A tryptophan, set in a helical stretch just ahead of a proline and a tyrosine, is the landmark of this site on a DUF3263 domain-containing protein from Rhodococcus. The binder is a nanobody, whose loops CDR1, CDR2 and CDR3 rest on a supporting framework.

Target sequence: MHSISPPDRALVAFAIEWAPYGGADAEDLFIRFGVQRNRFLHLLQAAMTPRPSDLGHLRNLKTTLCNDLLRAWNDTHHSEK

Starting nanobody sequence: QVQLQESGGGLEQPGGSLRLSCATSGVTFGTTIFGWYRQAPGKQRELVATFGLEGRTNYADFVEGRFTISRDNAKNTVYLQMNGLRPEDTAVYYCHAFDVSPDDDGDFLYWGQGTQVTVSS

Structure prediction before any mutation:
Amino acid sequence: MHSISPPDRALVAFAIEWAPYGGADAEDLFIRFGVQRNRFLHLLQAAMTPRPSDLGHLRNLKTTLCNDLLRAWNDTHHSEK
Amino acid sequence: QVQLQESGGGLEQPGGSLRLSCATSGVTFGTTIFGWYRQAPGKQRELVATFGLEGRTNYADFVEGRFTISRDNAKNTVYLQMNGLRPEDTAVYYCHAFDVSPDDDGDFLYWGQGTQVTVSS
Repeated sequence: MHSISPPDRALVAFAIEWAPYGGADAEDLFIRFGVQRNRFLHLLQAAMTPRPSDLGHLRNLKTTLCNDLLRAWNDTHHSEK
Repeated sequence: QVQLQESGGGLEQPGGSLRLSCATSGVTFGTTIFGWYRQAPGKQRELVATFGLEGRTNYADFVEGRFTISRDNAKNTVYLQMNGLRPEDTAVYYCHAFDVSPDDDGDFLYWGQGTQVTVSS
């Protein structure tokens, strides 16, 4: 079994925390992670990419959660500035 | 071993209220963020609310101030207070926990079996 690495867990947790709002504002995102929204979403997707050694359940979990997060962060029409 | 158990769902009239509970065991609240998701038949799963590590709460736009997420560390329980219920709130509601601790051996994501909320006129 393997999970998400500790540094990537912080990134995923931030994505989850702000997901109902449609993602964090650009200022909060830059202060916390030093990146813009598009780069953050690429890092998120990389963190949630299943490893070759992941069992089927864990692969589905990572894929499903990543899709939910990307959808939530992309659903706001005003998150871009 | 971490377990999450939702309860408190049921049938309500429009405008009514329900309080969902998520009883947890084996969860370290200081390193865990919590959330509620819902899924109605034929629709995509939606994030409803989250409770972050520092106590920040976030809500989906459709909540419109009607729901409140909270936690009681002494009871190891997370709540979703749902007021002003509408038929479109009908869904299965799932409690969700994500542990950010640096322990590489542990599972990082937990969810419950869900509790049905039905709002009918």

Residues are numbered sequentially along each chain, without an antibody numbering scheme. All the structures and effects described here are predictions from computer models, and none has been checked by experiment.

The tryptophan is the target's Trp18. At the outset, CDR2 lies against it and its neighbors Glu17, Pro20 and Tyr21. CDR1 and CDR3 cover the target's Ala13 and Ile16, and CDR3 continues toward the N-terminus and a second helical surface bearing Leu58, Leu61 and Leu65. The framework meets the target's Asp68 and Arg71. Each step makes one substitution in the template, the best design so far, and is judged against it.

## Step 1: Gly52 in CDR2

The opening substitution is glycine 52 to tyrosine, at a position that only grazes the target's Glu17. The modelled interface deteriorates sharply, and the template is retained. The variant has no reliable binding pose, so its contacts cannot be described. Glycine fits tight spaces and permits unusual backbone angles, and a large side chain may forfeit either advantage.

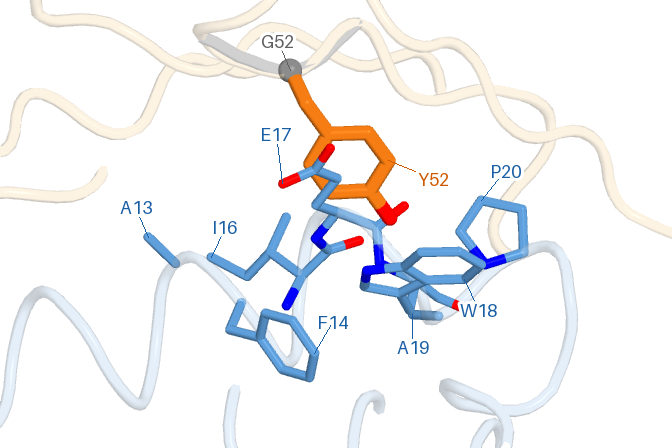
Glycine 52 to tyrosine, overlaid on the template's pose near the target's Ile16, Glu17 and Trp18, with the old residue gray, the new one orange and the target blue. The close-ups each come from a single predicted structure, whose polar contacts are dashed; only those that persist from model to model count as bonds in the text.

## Step 2: Asp104 in CDR3

The binder's Asp104 lies at the fringe of the site, brushing the target's His2 and Arg9. Changing aspartate 104 to tyrosine leaves predicted affinity about level, and the template stands. The ring makes the same marginal contacts, while the binder's Phe98 loses its packing on Arg9. The negative charge here seems to contribute little.

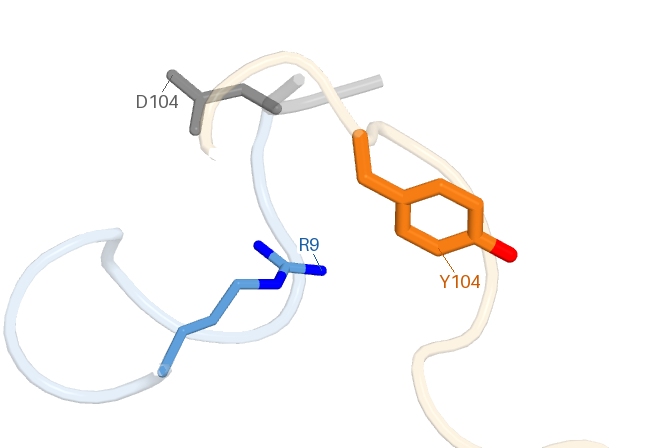
Aspartate 104 to tyrosine beside the target's Arg9, with the old binder overlaid on the new pose.

## Step 3: Asp104 again

The same aspartate 104, loosely adjacent to the target's His2 and Arg9, is changed to histidine. The modelled interface is no better or worse, so the substitution is set aside. A backbone hydrogen bond now links this position to His2, and the binder's Asp61 gains packing and a hydrogen bond with the target's His77. Such peripheral bonds may gain little because they replace bonds to water.

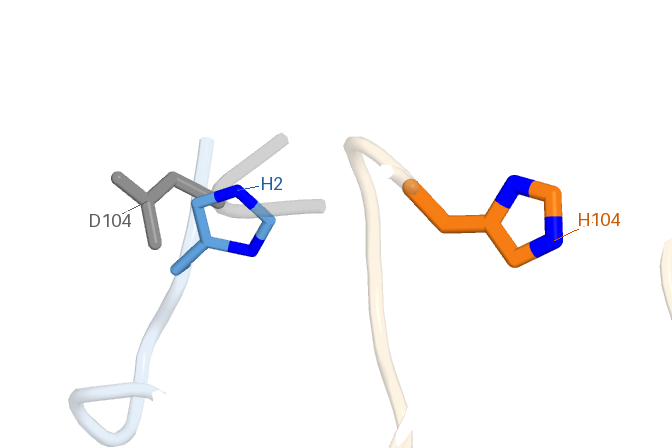
Aspartate 104 to histidine beside the target's His2, with the old binder overlaid on the new pose.

## Step 4: Phe98 in CDR3

Phenylalanine 98 to tyrosine adds a hydroxyl to a ring that rests on the target's Arg9, Val12, Ala13 and Ile16. Predicted affinity holds steady, and phenylalanine stays. Tyrosine keeps this packing and hydrogen-bonds to the backbone of Arg9, although the binder's Leu47 slips off the target's Pro20. The shared aromatic ring probably does most of the work.

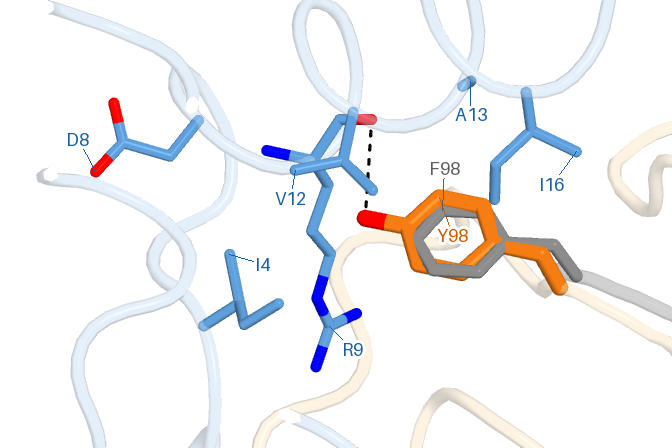
Phenylalanine 98 to tyrosine among the target's Arg9, Val12, Ala13 and Ile16.

## Step 5: His96 in CDR3

The binder's His96 leans on the target's Ile16. With histidine 96 changed to isoleucine, the modelled interface is essentially as good as before, and the template is kept. Isoleucine finds no consistent partner, and the binder's Pro102 loses touch with the target's Pro6. Neither lost contact appears essential, perhaps because other binder residues still cover Ile16.

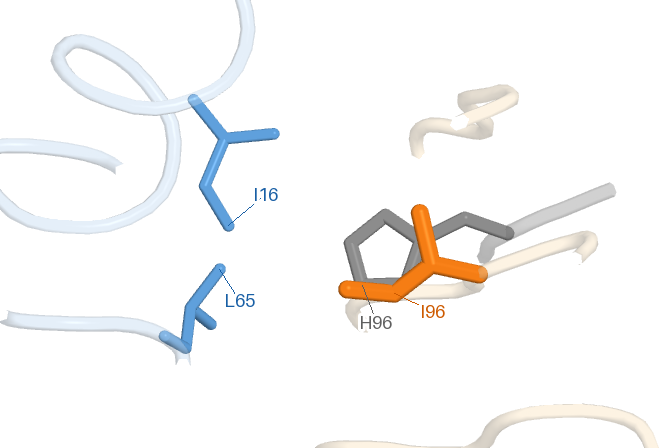
Histidine 96 to isoleucine near the target's Ile16 and Leu65.

## Step 6: Ile33 in CDR1

Isoleucine 33 to tyrosine replaces an aliphatic side chain that sits against the target's Ala13 and Ile16. Predicted affinity falls steeply, and the variant is dropped. No dependable pose emerges. Alanine presents only a methyl group, letting a partner come close to the helix, and a long, rigid tyrosine probably cannot fit in so narrow a gap.

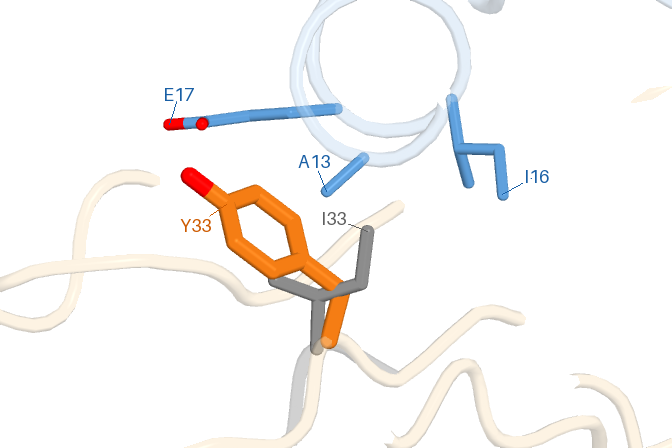
Isoleucine 33 to tyrosine, overlaid on the template's pose near the target's Ala13, Ile16 and Glu17.

## Step 7: Arg56 in CDR2

The binder's Arg56 lies against the target's Trp18. The substitution of arginine 56 to leucine is predicted to impair binding severely and is not adopted. Leucine still touches Trp18, but the binder's Thr50 no longer packs against the target's Glu17. Arginine can lay its flat, positive end on an aromatic ring and also complement a nearby glutamate. Leucine can do neither, which may explain why hydrophobic contact alone falls short.

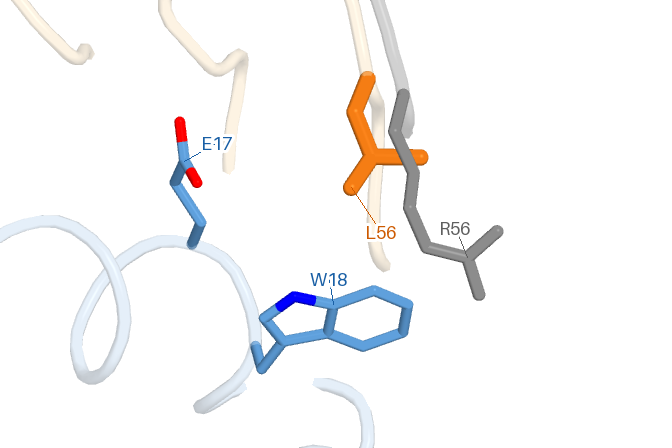
Arginine 56 to leucine beside the target's Glu17 and Trp18.

## Step 8: Tyr59 in CDR2

Tyrosine 59 to lysine alters a residue in only glancing contact with the target's Pro20 and Tyr21. Predicted affinity is effectively unchanged, and the template remains. Lysine is just as detached from these residues, suggesting that the side chain here plays little part in recognition.

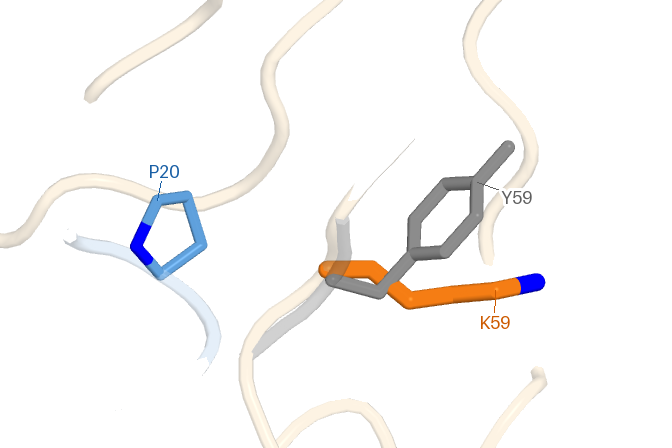
Tyrosine 59 to lysine near the target's Pro20.

## Step 9: Phe98 again

Phenylalanine 98 to isoleucine exchanges the ring spanning the target's Arg9, Val12, Ala13 and Ile16 for a branched chain. The modelled interface deteriorates greatly, so phenylalanine is retained. The variant cannot be placed with confidence. Since tyrosine is tolerated, the likely requirement is a broad, flat surface that reaches across turns of the helix, which the shorter isoleucine lacks.

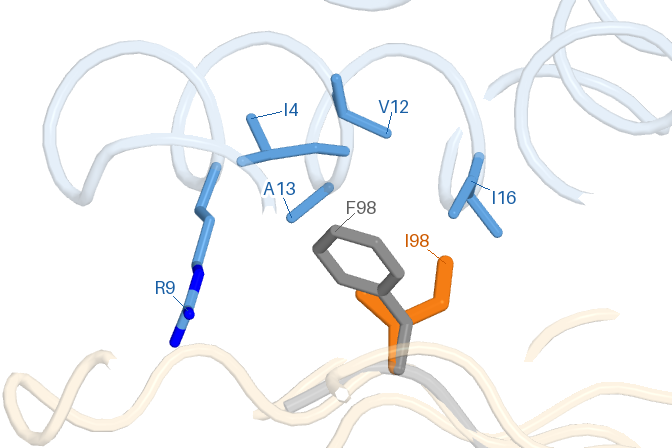
Phenylalanine 98 to isoleucine, overlaid on the template's pose among the target's Ile4, Arg9, Val12, Ala13 and Ile16.

## Step 10: Thr50 in CDR2

The binder's Thr50 nestles against the target's Ile16, Glu17 and Pro20, and hydrogen-bonds to the backbone of Glu17. Changing threonine 50 to serine brings a large decrease in predicted affinity, and the template stands. There is no trustworthy pose to inspect. Serine keeps the hydroxyl but lacks the methyl group, which plausibly both fills space and holds the hydroxyl in position.

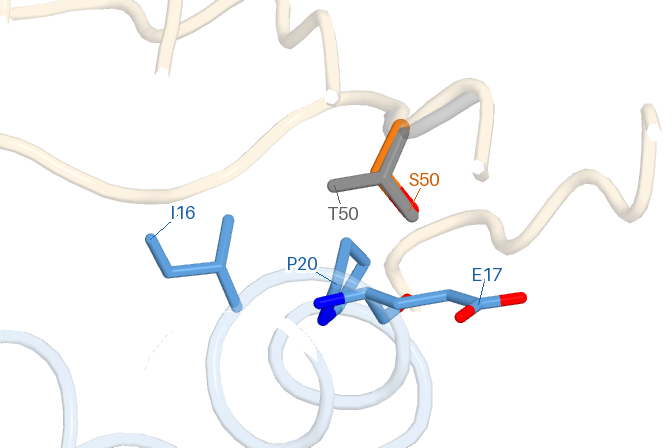
Threonine 50 to serine, overlaid on the template's pose near the target's Ile16, Glu17 and Pro20.

## Step 11: Pro102 in CDR3

Proline 102 to threonine relaxes a backbone constraint where the binder meets the target's Pro6. The modelled interface is much the same, and proline stays. Threonine also packs against Pro6, so this edge contact does not seem to depend on the proline ring.

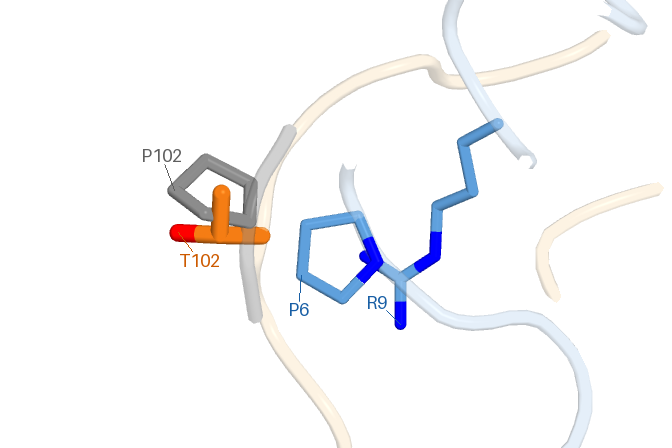
Proline 102 to threonine near the target's Pro6 and Arg9.

## Step 12: Ile33 again

Isoleucine 33 to valine shortens by one carbon the side chain facing the target's Ala13 and Ile16. Predicted affinity rises, and this variant becomes the template. Valine keeps both partners. Elsewhere, the binder's Val100 gains packing on the target's Arg9, while its Leu47 loses contact with Pro20. Taken with the tyrosine result, this suggests a tight space in which a smaller branched residue lets the binder settle more comfortably.

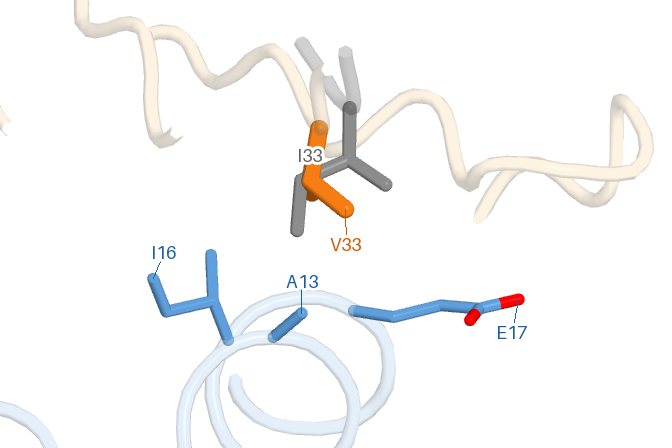
Isoleucine 33 to valine beside the target's Ala13, Ile16 and Glu17.

## Step 13: Ser101 in CDR3

The binder's Ser101 is joined to the target's Arg9 by a backbone hydrogen bond. Serine 101 to arginine produces no clear shift in predicted affinity, and the Val33 template is kept. The bond disappears and the new arginine scarcely reaches Arg9, while the binder's Leu47 returns to the target's Pro20. The bond may be dispensable, or its loss may be offset by the regained packing.

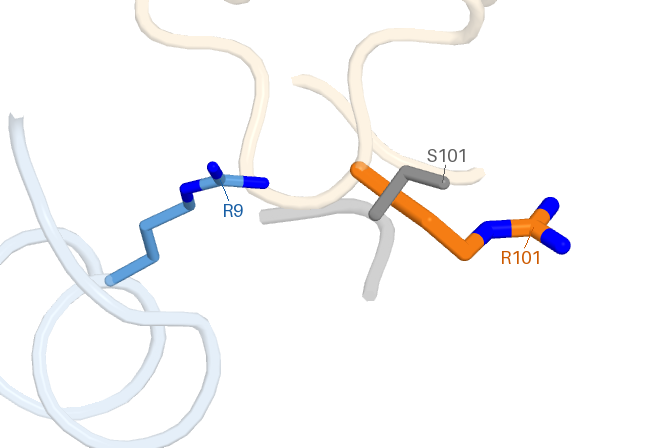
Serine 101 to arginine near the target's Arg9.

## Step 14: Gly106 in CDR3

Glycine 106 to asparagine adds a polar side chain at a position that skims the target's Arg9. The modelled interface improves, and Asn106 joins Val33 in the template. The asparagine itself only brushes the target's Leu58, but the neighboring binder residue Asp105 gains a salt bridge with Arg9 and a hydrogen bond to the backbone of Ser3. The benefit may therefore be indirect, with the less flexible residue favoring a better loop shape.

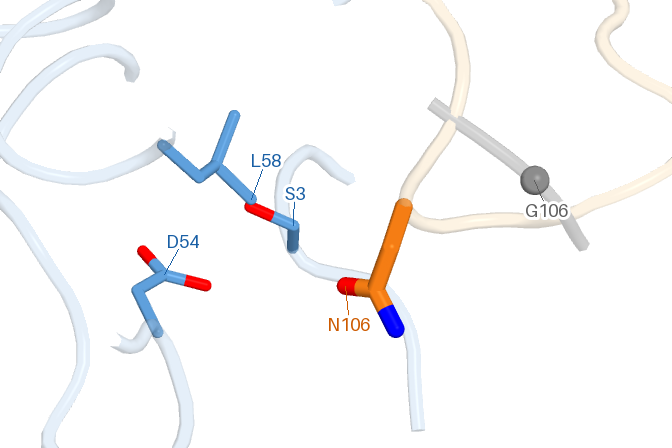
Glycine 106 to asparagine near the target's Ser3, Asp54 and Leu58, with the old binder overlaid on the new pose.

## Step 15: Asn58 in CDR2

The binder's Asn58 hydrogen-bonds to the backbone of the target's Glu17 and rests on Trp18 and Pro20. After the substitution of asparagine 58 to leucine, predicted affinity stays roughly where it was, and the template is unchanged. Leucine packs against Glu17 and Trp18, giving up the hydrogen bond and the Pro20 contact. The binder's Asp105 also loses its bond to the target's Ser3. Nonpolar packing may compensate for these losses.

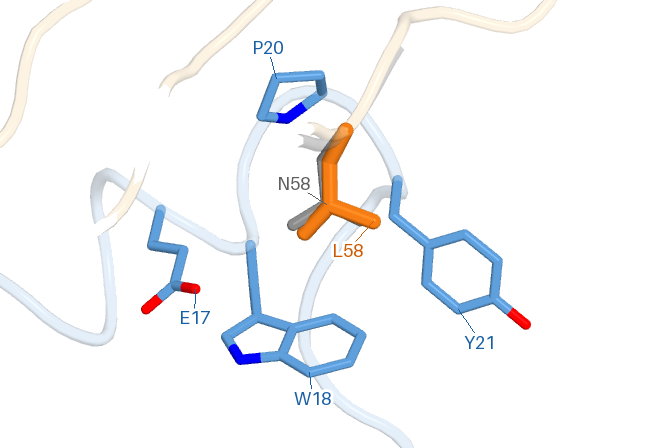
Asparagine 58 to leucine among the target's Glu17, Trp18, Pro20 and Tyr21.

## Step 16: Phe98 revisited

In the current template, the binder's Phe98 reaches the target's Ile4 as well as Arg9, Val12, Ala13 and Ile16. Phenylalanine 98 to proline is predicted to impair binding drastically, and the variant is discarded. It yields no credible pose. Like isoleucine, proline lacks the aromatic surface, and its constrained backbone may also distort the base of CDR3.

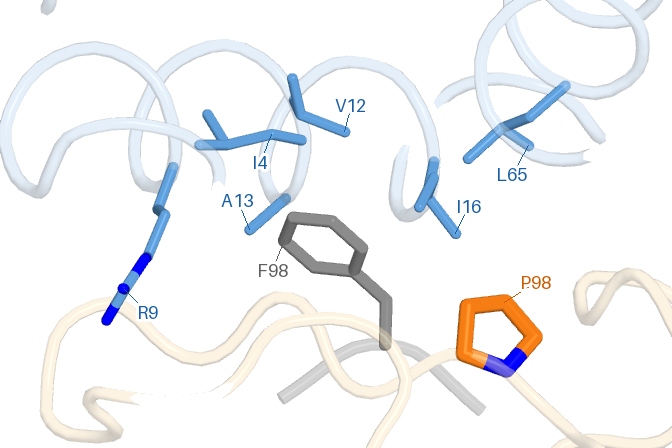
Phenylalanine 98 to proline among the target's Ile4, Arg9, Val12, Ala13 and Ile16.

## Step 17: Leu109 in CDR3

Leucine 109 to isoleucine moves the branch point of a side chain lying on the target's Leu61 and Leu65. Predicted affinity increases, and Ile109 is carried forward with Val33 and Asn106. Isoleucine keeps both contacts and adds the target's Lys62, although the binder's Asp105 loses its hydrogen bond to Ser3. With size and hydrophobicity nearly constant, a better match to the helical surface is the likely cause.

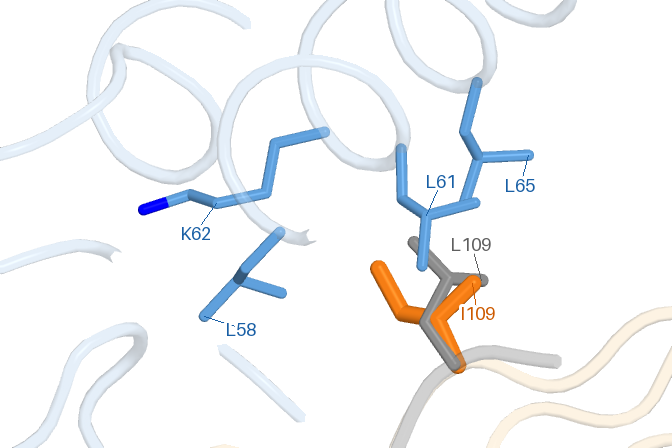
Leucine 109 to isoleucine against the target's Leu58, Leu61, Lys62 and Leu65.

## Step 18: Tyr59 again

Tyrosine 59 to asparagine places a small amide at the position skirting the target's Pro20 and Tyr21. The modelled interface neither improves nor deteriorates appreciably, so tyrosine stays. Asparagine remains marginal, and a new hydrogen bond from the binder's Asp61 to the target's His77 brings no evident gain. As with lysine, the side chain at 59 seems to matter little.

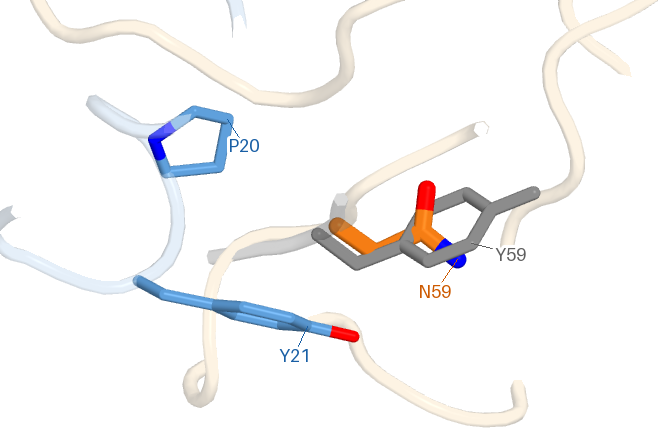
Tyrosine 59 to asparagine near the target's Pro20 and Tyr21.

## Step 19: Gly52 again

Glycine 52 to lysine puts a positive charge at the position that grazes the target's Glu17. Predicted affinity falls heavily, and the template is retained. No convincing pose is found, despite the opposite charges. Because flexible lysine fares as poorly as rigid tyrosine, the likely problem is a lack of room or the loss of glycine's backbone freedom.

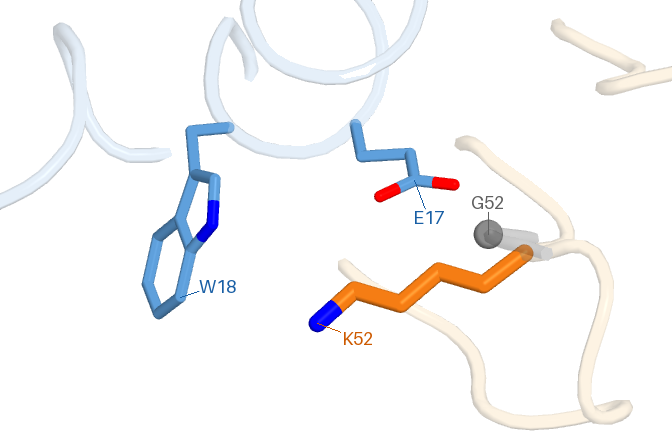
Glycine 52 to lysine, overlaid on the template's pose near the target's Glu17 and Trp18.

## What the target asks of a binder

The best design combines isoleucine 33 to valine, glycine 106 to asparagine and leucine 109 to isoleucine. Its predicted affinity is far higher than that of the starting nanobody, and its interface is modelled with confidence.

Final nanobody sequence: QVQLQESGGGLEQPGGSLRLSCATSGVTFGTTVFGWYRQAPGKQRELVATFGLEGRTNYADFVEGRFTISRDNAKNTVYLQMNGLRPEDTAVYYCHAFDVSPDDDNDFIYWGQGTQVTVSS

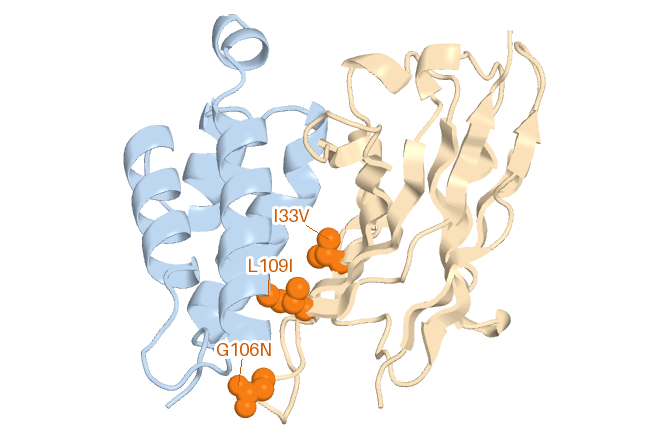
The final complex, with the target pale blue, the binder pale orange and the side chains that differ from the start as orange spheres.

The predictions favor a close fit along the target helix from Arg9 to Pro20. The binder needs an aromatic ring at 98, either phenylalanine or tyrosine, and a compact branched residue at 33, where valine does best of those tried. In CDR2 they favor glycine at 52, threonine at 50 for its combined packing and hydrogen bonding, and arginine at 56, which in the final model lies on the target's Trp18 and forms a salt bridge with Glu17.

On the second helical surface, the models prefer isoleucine at binder position 109, against the target's Leu61, Lys62 and Leu65. They also prefer asparagine at 106, which finally packs on the target's Leu58, while the contacts of the binder's Asp105 vary between models. The binder's Phe108, against the target's N-terminus and Leu58, and its Arg45, paired with the target's Asp68, persist in the interface but are never varied.

Binder positions 58, 59, 96, 101, 102 and 104 tolerate the substitutions tried without predicted gain, even where a new hydrogen bond appears. The predictions argue against adding bulk at 33 or 52, removing the aromatic ring at 98, trimming the methyl group from Thr50, or exchanging Arg56 for leucine.